Designing a nanobody against a Pseudoalteromonas FabZ family protein

The site on this 3-hydroxyacyl-ACP dehydratase FabZ family protein posed a problem of mixed chemistry. Its strands placed acidic and basic side chains among hydrophobic ones, beside a loop of small residues, so a binder had to cover greasy surface while satisfying polar groups. All structures and outcomes here were computed predictions, and none was measured.

Target sequence: MNIEYNQLIDRIIEHNSLDAIVCESEVPERAPIFEGHFPGNPIIPGVILIEMMAQAGGYIHMLSKNFEEMAYLATVRSAKFRSFVTPNQVLTIRSKIAHHGDGYLICKAKIYDATGAVVADSELMLKLQRFANEQMRSHIKNIALQAGWKGHDL

Starting nanobody: QVQLVESGGGLAQAGGSLRLSCAASGRTDSIFRMAWFRQPPGKEREFVAAGVSNFVSTYYADSVKGRFTISRDNAKNTVYLQMNSLKPEDTAVYYCAARLGDDWDDPGDFRYWGQGTQVTVSS

The two are predicted to dock like this:
């Protein structure tokens, strides 16, 4: 992951159209955020884990629809942080669409460590909206392509 | 329900190799994650290796990286652990474990476990 640029998903390893996604991300050894959170005890803030789960959930829809709309986090219905996430961990993120409403999604998500333990989980509402312009759409789409999306379900 | 049966354990000398097998039956198409754990004598069970999403991604404990390889044969519903360059510290009971993709309410533990297979590595 690149926390400074809010790019929290490194790889898309499985995508089931309008259903679910599996992503992977590596926590860096060093990042500016760890200098403040916390000195001598670097821990990923819980809000970064929420954003990671939101990005995974948003990809379920955006990949399926070839980025017709953006998905953005509108409501955190619930979030639980079960373990600290520290530098050099490799994370697996699962998300599924639990409900597809008129202009929104309810997504469930879980983050796992390498051992398969759940470190965080959430239920999020994502709103669907047109991209402000093609530059924004192309930027977000290119991030997904760099994460290994092939322009079709994996 | 999924059932898991390990085989291939036994005695090996240091520097030798063994290949463990985990035969899966039941709802095998619902499996999201397969893992190997081990329990050394007098110690707690510890993670060894895992495969996720039909083994698109694999993970290893630092103590086994470069020596052990997890793999899958989908036609046989079997997961393997190839153990090379064995050390006496690898002596343990090895367990295969599985998590299904529909276990969204599971708080984080693997639900399905095999009975275990003994690996003993002598100097």
């Amino acid at each position: 992951m690149n926390i400074e640029y809010n790019q929290l998903i490194d790889r898309i390893i499985e995508h089931n159209s309008l259903d679910a996604i599996v992503c992977e991300s590596e926590v860096p050894e060093r990042a500016p955020i760890f200098e403040g959170h916390f000195p001598g005890n670097p821990i990923i803030p819980g809000v970064i884990l929420i954003e990671m789960m939101a990005q995974a959930g948003g990809y379920i829809h955006m990949l399926s629809k070839n980025f017709e709309e953006m998905a953005y986090l509108a409501t955190v219905r619930s979030a639980k942080f079960r373990s600290f996430v520290t530098p050099n961990q490799v994370l697996t993120i699962r998300s599924k669409i639990a409900h597809h409403g008129d202009g929104y999604l309810i997504c469930k998500a879980k983050i796992y460590d390498a051992t398969g333990a759940v470190v965080a989980d959430s239920e999020l509402m994502l709103k669907l909206q047109r991209f402000a312009n093609e530059q924004m759409r192309s930027h977000i789409k290119n991030i997904a392509l760099q994460a290994g999306w092939k322009g079709h379900d994996l | 329900q999924v059932q898991l049966v390990e085989s291939g354990g036994g005695l090996a000398q240091a520097g030798g190799s063994l290949r463990l097998s985990c035969a899966a039956s039941g709802r095998t198409d619902s499996i999201f994650r397969m893992a190997w754990f081990r329990q050394p004598p007098g110690k707690e069970r510890e993670f060894v290796a895992a495969g996720v999403s039909n083994f698109v991604s694999t993970y290893y404990a630092d103590s086994v990286k470069g020596r052990f390889t997890i793999s899958r044969d989908n036609a046989k519903n079997t997961v393997y652990l190839q153990m090379n360059s064995l050390k006496p510290e690898d002596t343990a009971v090895y367990y295969c474990a599985a998590r299904l993709g529909d276990d969204w309410d599971d708080p984080g533990d693997f639900r399905y476990w095999g009975q275990g297979t003994q690996v003993t590595v002598s100097s």

Numbering is sequential along each chain, with no antibody scheme applied. Each step mutated the best design so far, and its mutations were kept only if it ranked better.

1. R33E and W104Q changed CDR1 and CDR3. The binder's Arg33 had hydrogen-bonded to target Thr92 and touched Gly116, while its Trp104 lay across the target strands at Arg94–Lys96 and Lys108–Lys110. Predicted affinity fell sharply, and the complex could not be placed reliably. The charge reversal, the lost ring or both may have been responsible.

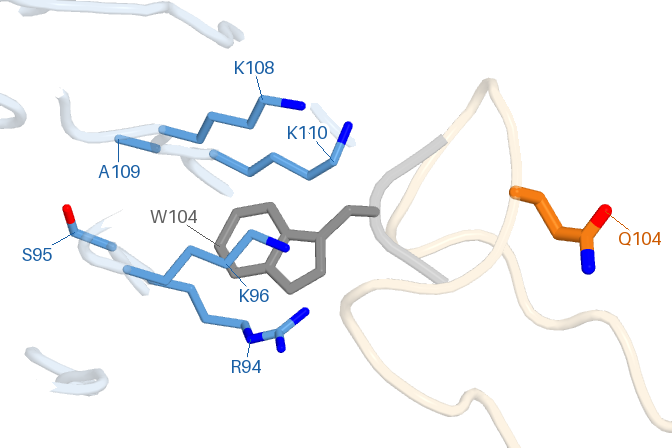
W104Q laid onto the earlier pose near target Arg94–Lys96 and Lys108–Lys110, with the old side chain gray, the new one orange and target residues blue. Dashes in these pictures mark polar contacts in a single prediction; some don't hold up in repeat predictions, and the text doesn't count them.

2. Y59I accompanied W104Y. In CDR2, Tyr59 had hydrogen-bonded to target Glu24 and Thr92 and rested against Val90 and Ala114; Trp104 covered the lysine-rich strands. The variant ranked far worse, with no dependable binding mode. Isoleucine lacks a hydroxyl, and tyrosine probably covered less of the lysines' hydrocarbon stems than tryptophan had.

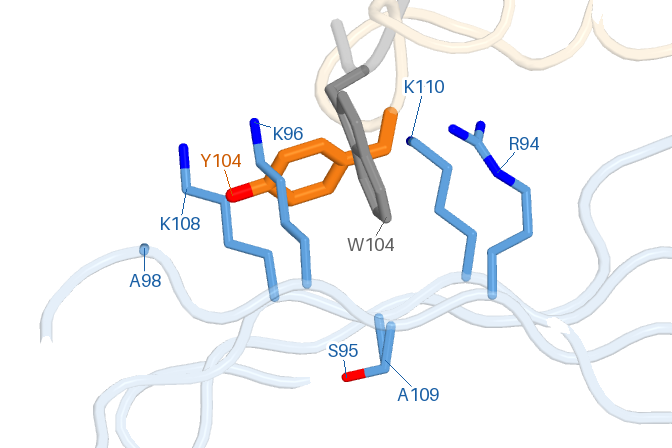
W104Y laid onto the earlier pose, near target Arg94, Lys96, Lys108 and Lys110.

3. Y59N and G101Y replaced that same tyrosine and a CDR3 glycine whose backbone bonded to target Arg94. Computed binding was essentially unchanged. Asn59 only grazed target Glu24 and Val90, while Tyr101 kept the backbone bond and reached target Glu14 with a hydrogen bond. A gain may have offset a loss, or neither mattered much.

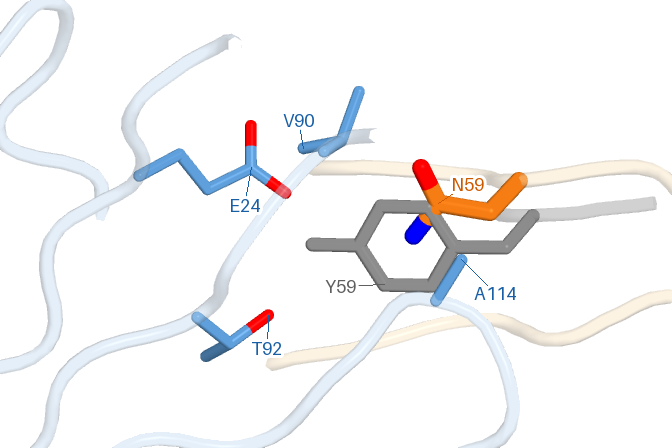
Y59N with target Glu24, Val90, Thr92 and Ala114.

4. S57R and Y59H altered the CDR2 residues that hydrogen-bonded to target Glu24. The pair came out far behind in the prediction, and its orientation was uncertain. Arginine could in principle pair with glutamate, but may have been too long for the space serine occupied.

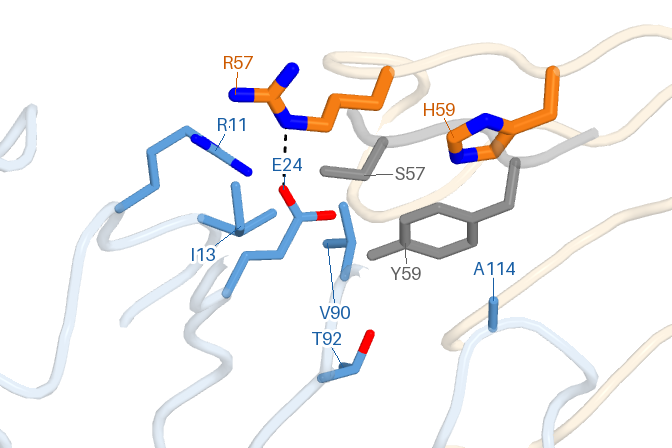
S57R and Y59H with target Arg11, Ile13, Glu24, Val90 and Thr92.

5. S57Y and Y59W enlarged the same Glu24 partners. By the model, this nanobody was much less likely to bind, and no convincing complex emerged. The bulkier rings may have crowded the glutamate's surroundings.

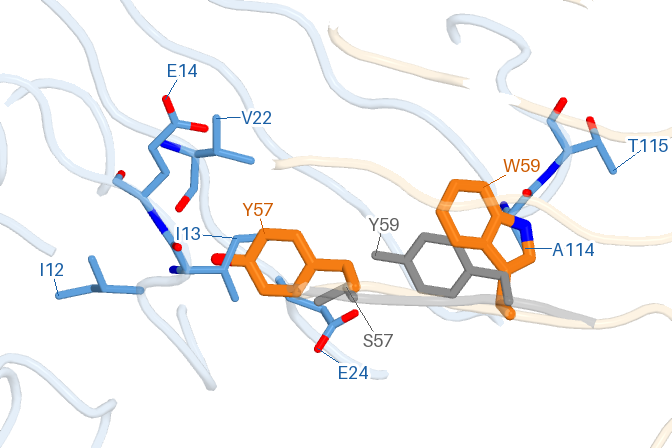
S57Y and Y59W laid onto the earlier pose, near target Ile13, Glu14, Glu24 and Ala114.

6. R33N shortened the arginine that reached target Thr92 and Gly116, and D103E lengthened a CDR3 aspartate with no persistent target contact. Computed binding dropped steeply. Asn33 bonded to the Gly116 backbone but missed Thr92, and Glu103 merely brushed target Lys110. The binder's Ser53 and Tyr59 also lost packing against Glu14 and Glu24, suggesting that the disturbance spread to CDR2.

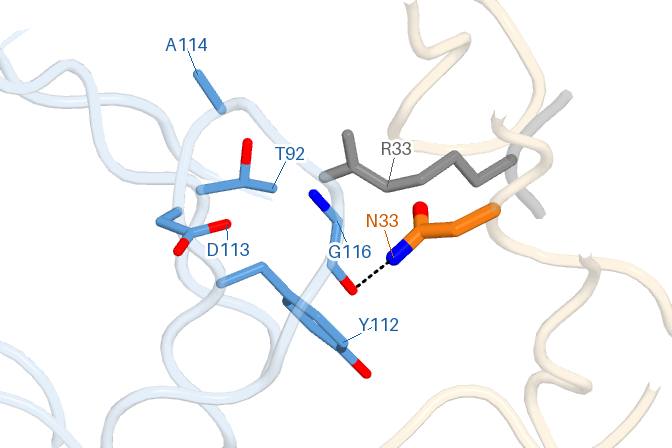
R33N with target Thr92, Tyr112, Asp113, Ala114 and Gly116.

7. D103W and W104H moved the tryptophan back one position, from its seat on the target strands to the place of the unengaged aspartate. The design ranked far worse. Trp103 took over the same patch, and His104 made no lasting contact. The contacts alone did not explain so large a loss, though shifting the ring may have strained the loop.

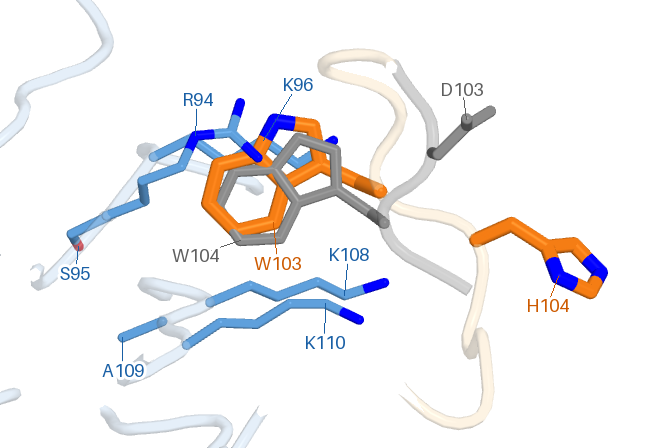
D103W and W104H with target Arg94–Lys96 and Lys108–Lys110.

8. F32W and R99K were conservative exchanges. In CDR1, Phe32 had sat against target Val22, Arg94 and Tyr112; in CDR3, Arg99 had touched Tyr112 and bonded to the Gly116 backbone. Predicted affinity increased, and both mutations entered the best design so far. Trp32 met Thr92, Arg94 and Tyr112, while Lys99 kept the backbone bond and lay against Gly116. The larger ring may have filled its site better, but the credit could not be divided.

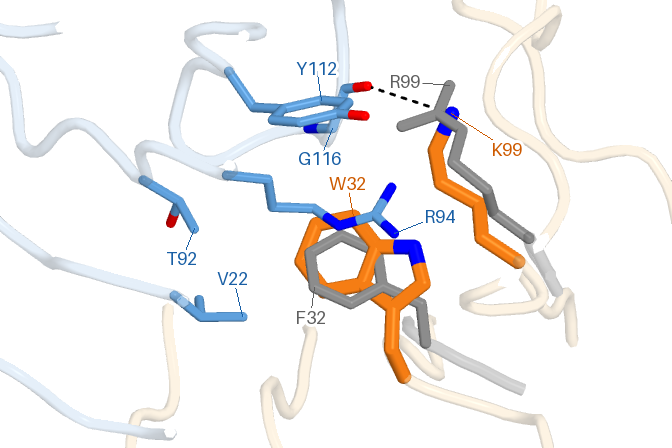
F32W and R99K with target Val22, Thr92, Arg94, Tyr112 and Gly116.

9. S53L and S57P removed hydroxyls from CDR2. Ser53 had nestled against target Ile13 and Glu14, hydrogen-bonding to the latter, and Ser57 had bonded to Glu24. The variant fell far behind in the prediction and had no well-defined placement. Neither new side chain could donate a bond to glutamate, and proline may also have distorted the loop.

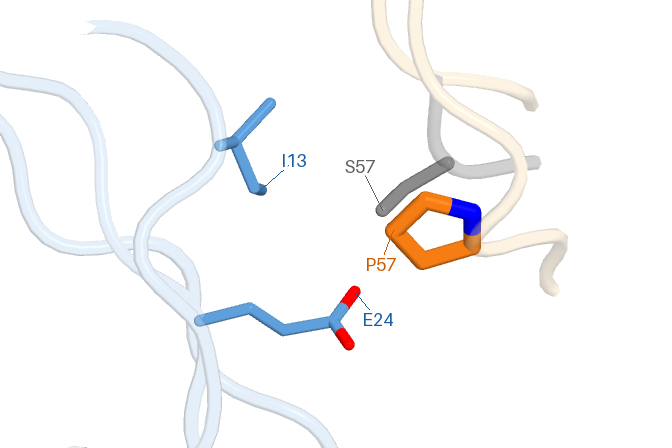
S57P with target Ile13 and Glu24.

10. W32D and G101D put acids near target Arg94, which Trp32 had contacted along with Thr92 and Tyr112, and to which the Gly101 backbone had bonded. Computed binding went down heavily, leaving the geometry unresolved. Any attraction to the arginine apparently failed to make up for the lost ring or the lost glycine flexibility.

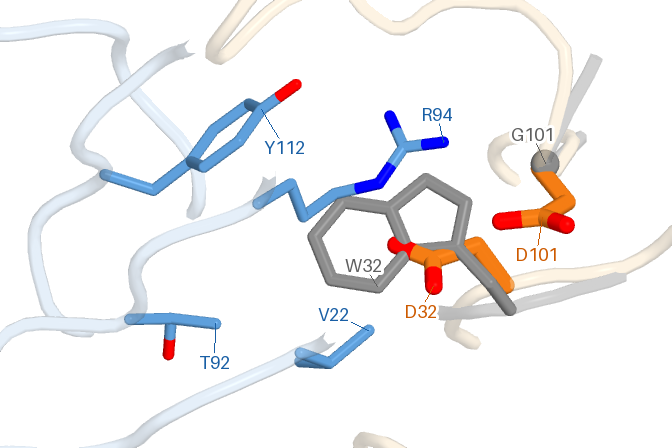
W32D and G101D laid onto the earlier pose, near target Val22, Thr92, Arg94 and Tyr112.

11. R33H was paired with W104Y. Arg33 now bonded to the target's Ala114 backbone as well as Thr92, and Trp104 still spanned the strands. The model rated binding much less likely and found no trustworthy arrangement. W104Y had also featured in the loss at step 2, making it a suspect, although histidine's shorter reach could have contributed.

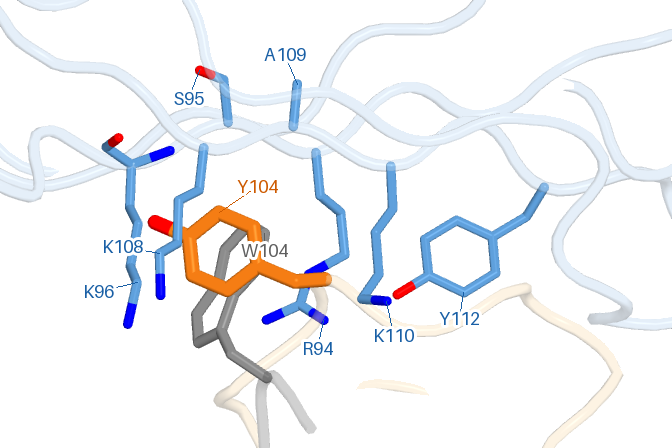
W104Y laid onto the earlier pose, near target Arg94, Lys96, Lys110 and Tyr112.

12. W32L and W104N replaced the tryptophans on either side of target Arg94, one adjoining Tyr112 and the other Lys96 and Lys110. Predicted affinity decreased greatly, and the docking was ambiguous. Neither leucine nor asparagine offers a broad, flat face, which these patches seemed to favor.

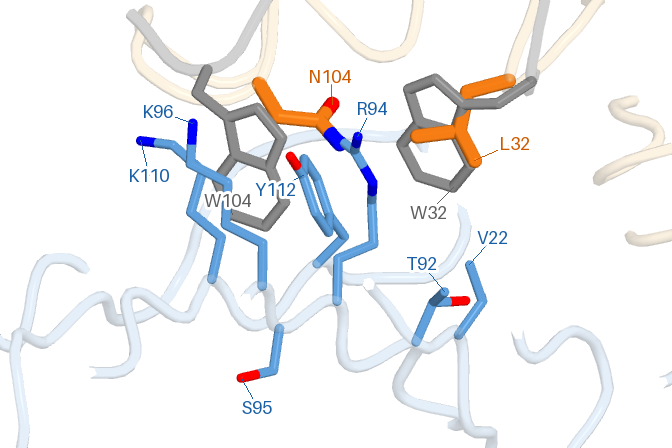
W32L and W104N laid onto the earlier pose, near target Arg94, Lys96, Lys110 and Tyr112.

13. W32D and S53G removed the ring beside target Arg94 and Tyr112 and the hydroxyl bonded to Glu14. This combination ranked far worse, with no settled position on the target. Losing packing and a polar contact together was the likely cost.

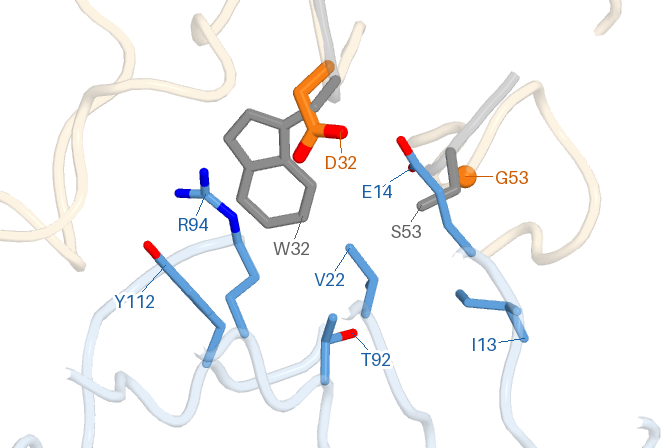
W32D and S53G laid onto the earlier pose, near target Ile13, Glu14, Arg94 and Tyr112.

14. R33Y and F110K changed residues that both touched target Gly116; Arg33 also bonded to Thr92 and the Ala114 backbone. The design came out ahead in the prediction, and both mutations were carried forward. Tyr33 lay along Thr115 and Gly116 and hydrogen-bonded to the backbone from Ala114 to Gly116, while the binder's new Lys110 made no steady contact. Elsewhere, framework Phe37 met target Thr115, and binder Asp103 gained a salt bridge to target Arg94 and a backbone bond to target Lys110. Tyrosine's length and hydroxyl plausibly suited the loop, but either mutation could have let the interface resettle.

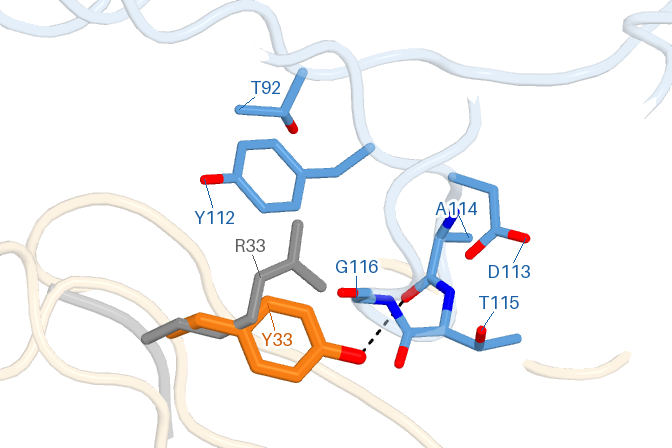
R33Y with target Thr92 and Tyr112–Gly116.

15. K99N and G101Y changed CDR3, where Lys99 had touched target Tyr112 and Gly116 and the Gly101 backbone had bonded to Arg94. Computed binding went down. Asn99 kept the bond to the Gly116 backbone but lost the packing, Tyr101 again reached target Glu14, and Tyr33 gained contact with target Ala114. Since G101Y had been tolerated in step 3, the shorter side chain at 99 was the likelier cause, though neither was tested alone.

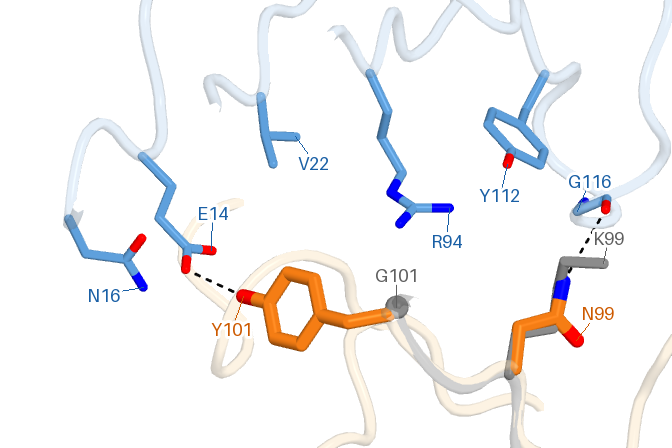
K99N and G101Y with target Glu14, Arg94, Tyr112 and Gly116.

16. V52Y enlarged a CDR2 valine that had only skimmed target Ile13, Val22 and Thr92, and G101K added a charge at the glycine bonded to Arg94. Predicted affinity decreased markedly. Tyr52 pressed against Thr92 and bonded to the Asp113 and Ala114 backbone, and Lys101 kept the Arg94 bond, but binder Arg111 lost its bond to target Gly116. Crowding at 52 or repulsion from Arg94 may have outweighed the added contacts.

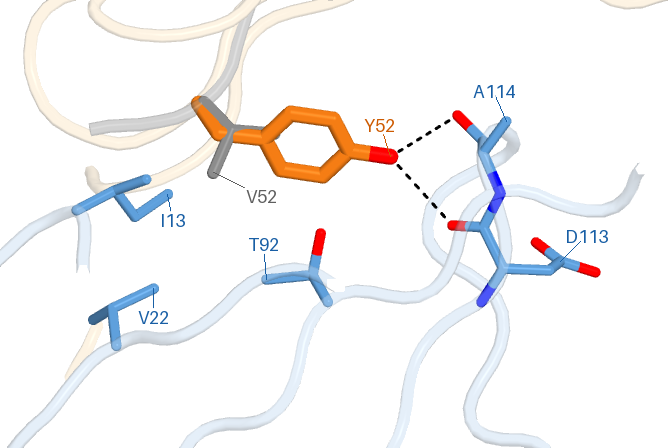
V52Y with target Ile13, Val22, Thr92, Asp113 and Ala114.

The best design overall came from step 14 and carried F32W, R33Y, R99K and F110K. It ranked far better than the start, with a confidently predicted interface.

Final nanobody: QVQLVESGGGLAQAGGSLRLSCAASGRTDSIWYMAWFRQPPGKEREFVAAGVSNFVSTYYADSVKGRFTISRDNAKNTVYLQMNSLKPEDTAVYYCAAKLGDDWDDPGDKRYWGQGTQVTVSS

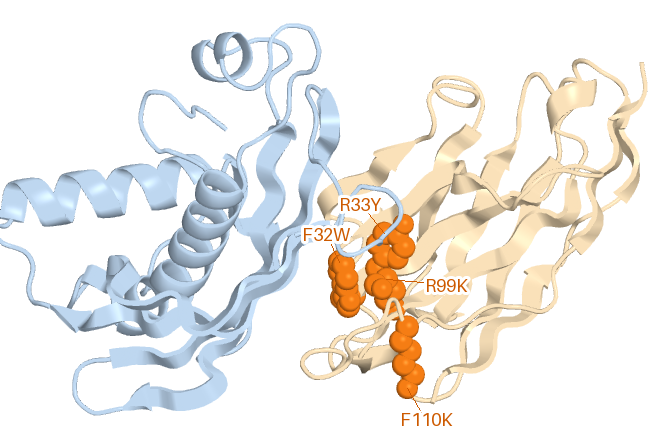
The final complex, with the target pale blue, the binder pale orange and side chains that differ from the start as orange spheres.

Because mutations came in pairs, the preference at each position remained an inference. On the target strands, the predictions favored broad aromatic faces: Trp32 against target Arg94 and Tyr112, and Trp104 across the lysine-rich patch. Binder Asp103 and Asp105 complemented these with salt bridges to target Arg94 and Lys108. At the target's Ala114–Gly116 loop, the predictions favored side chains that both packed and bonded to backbone, namely Tyr33, Lys99 and Arg111, backed by framework Phe37 and Phe47. Target Glu14 and Glu24 were well served by the small hydroxyls of Ser53 and Ser57, with Tyr59 helpful perhaps but replaceable in one pairing.

The changes to avoid, by these predictions, were shrinking or shifting the tryptophans, shortening the side chains at 33 or 99, replacing the CDR2 serines, and adding bulk at 52 or charge at 101.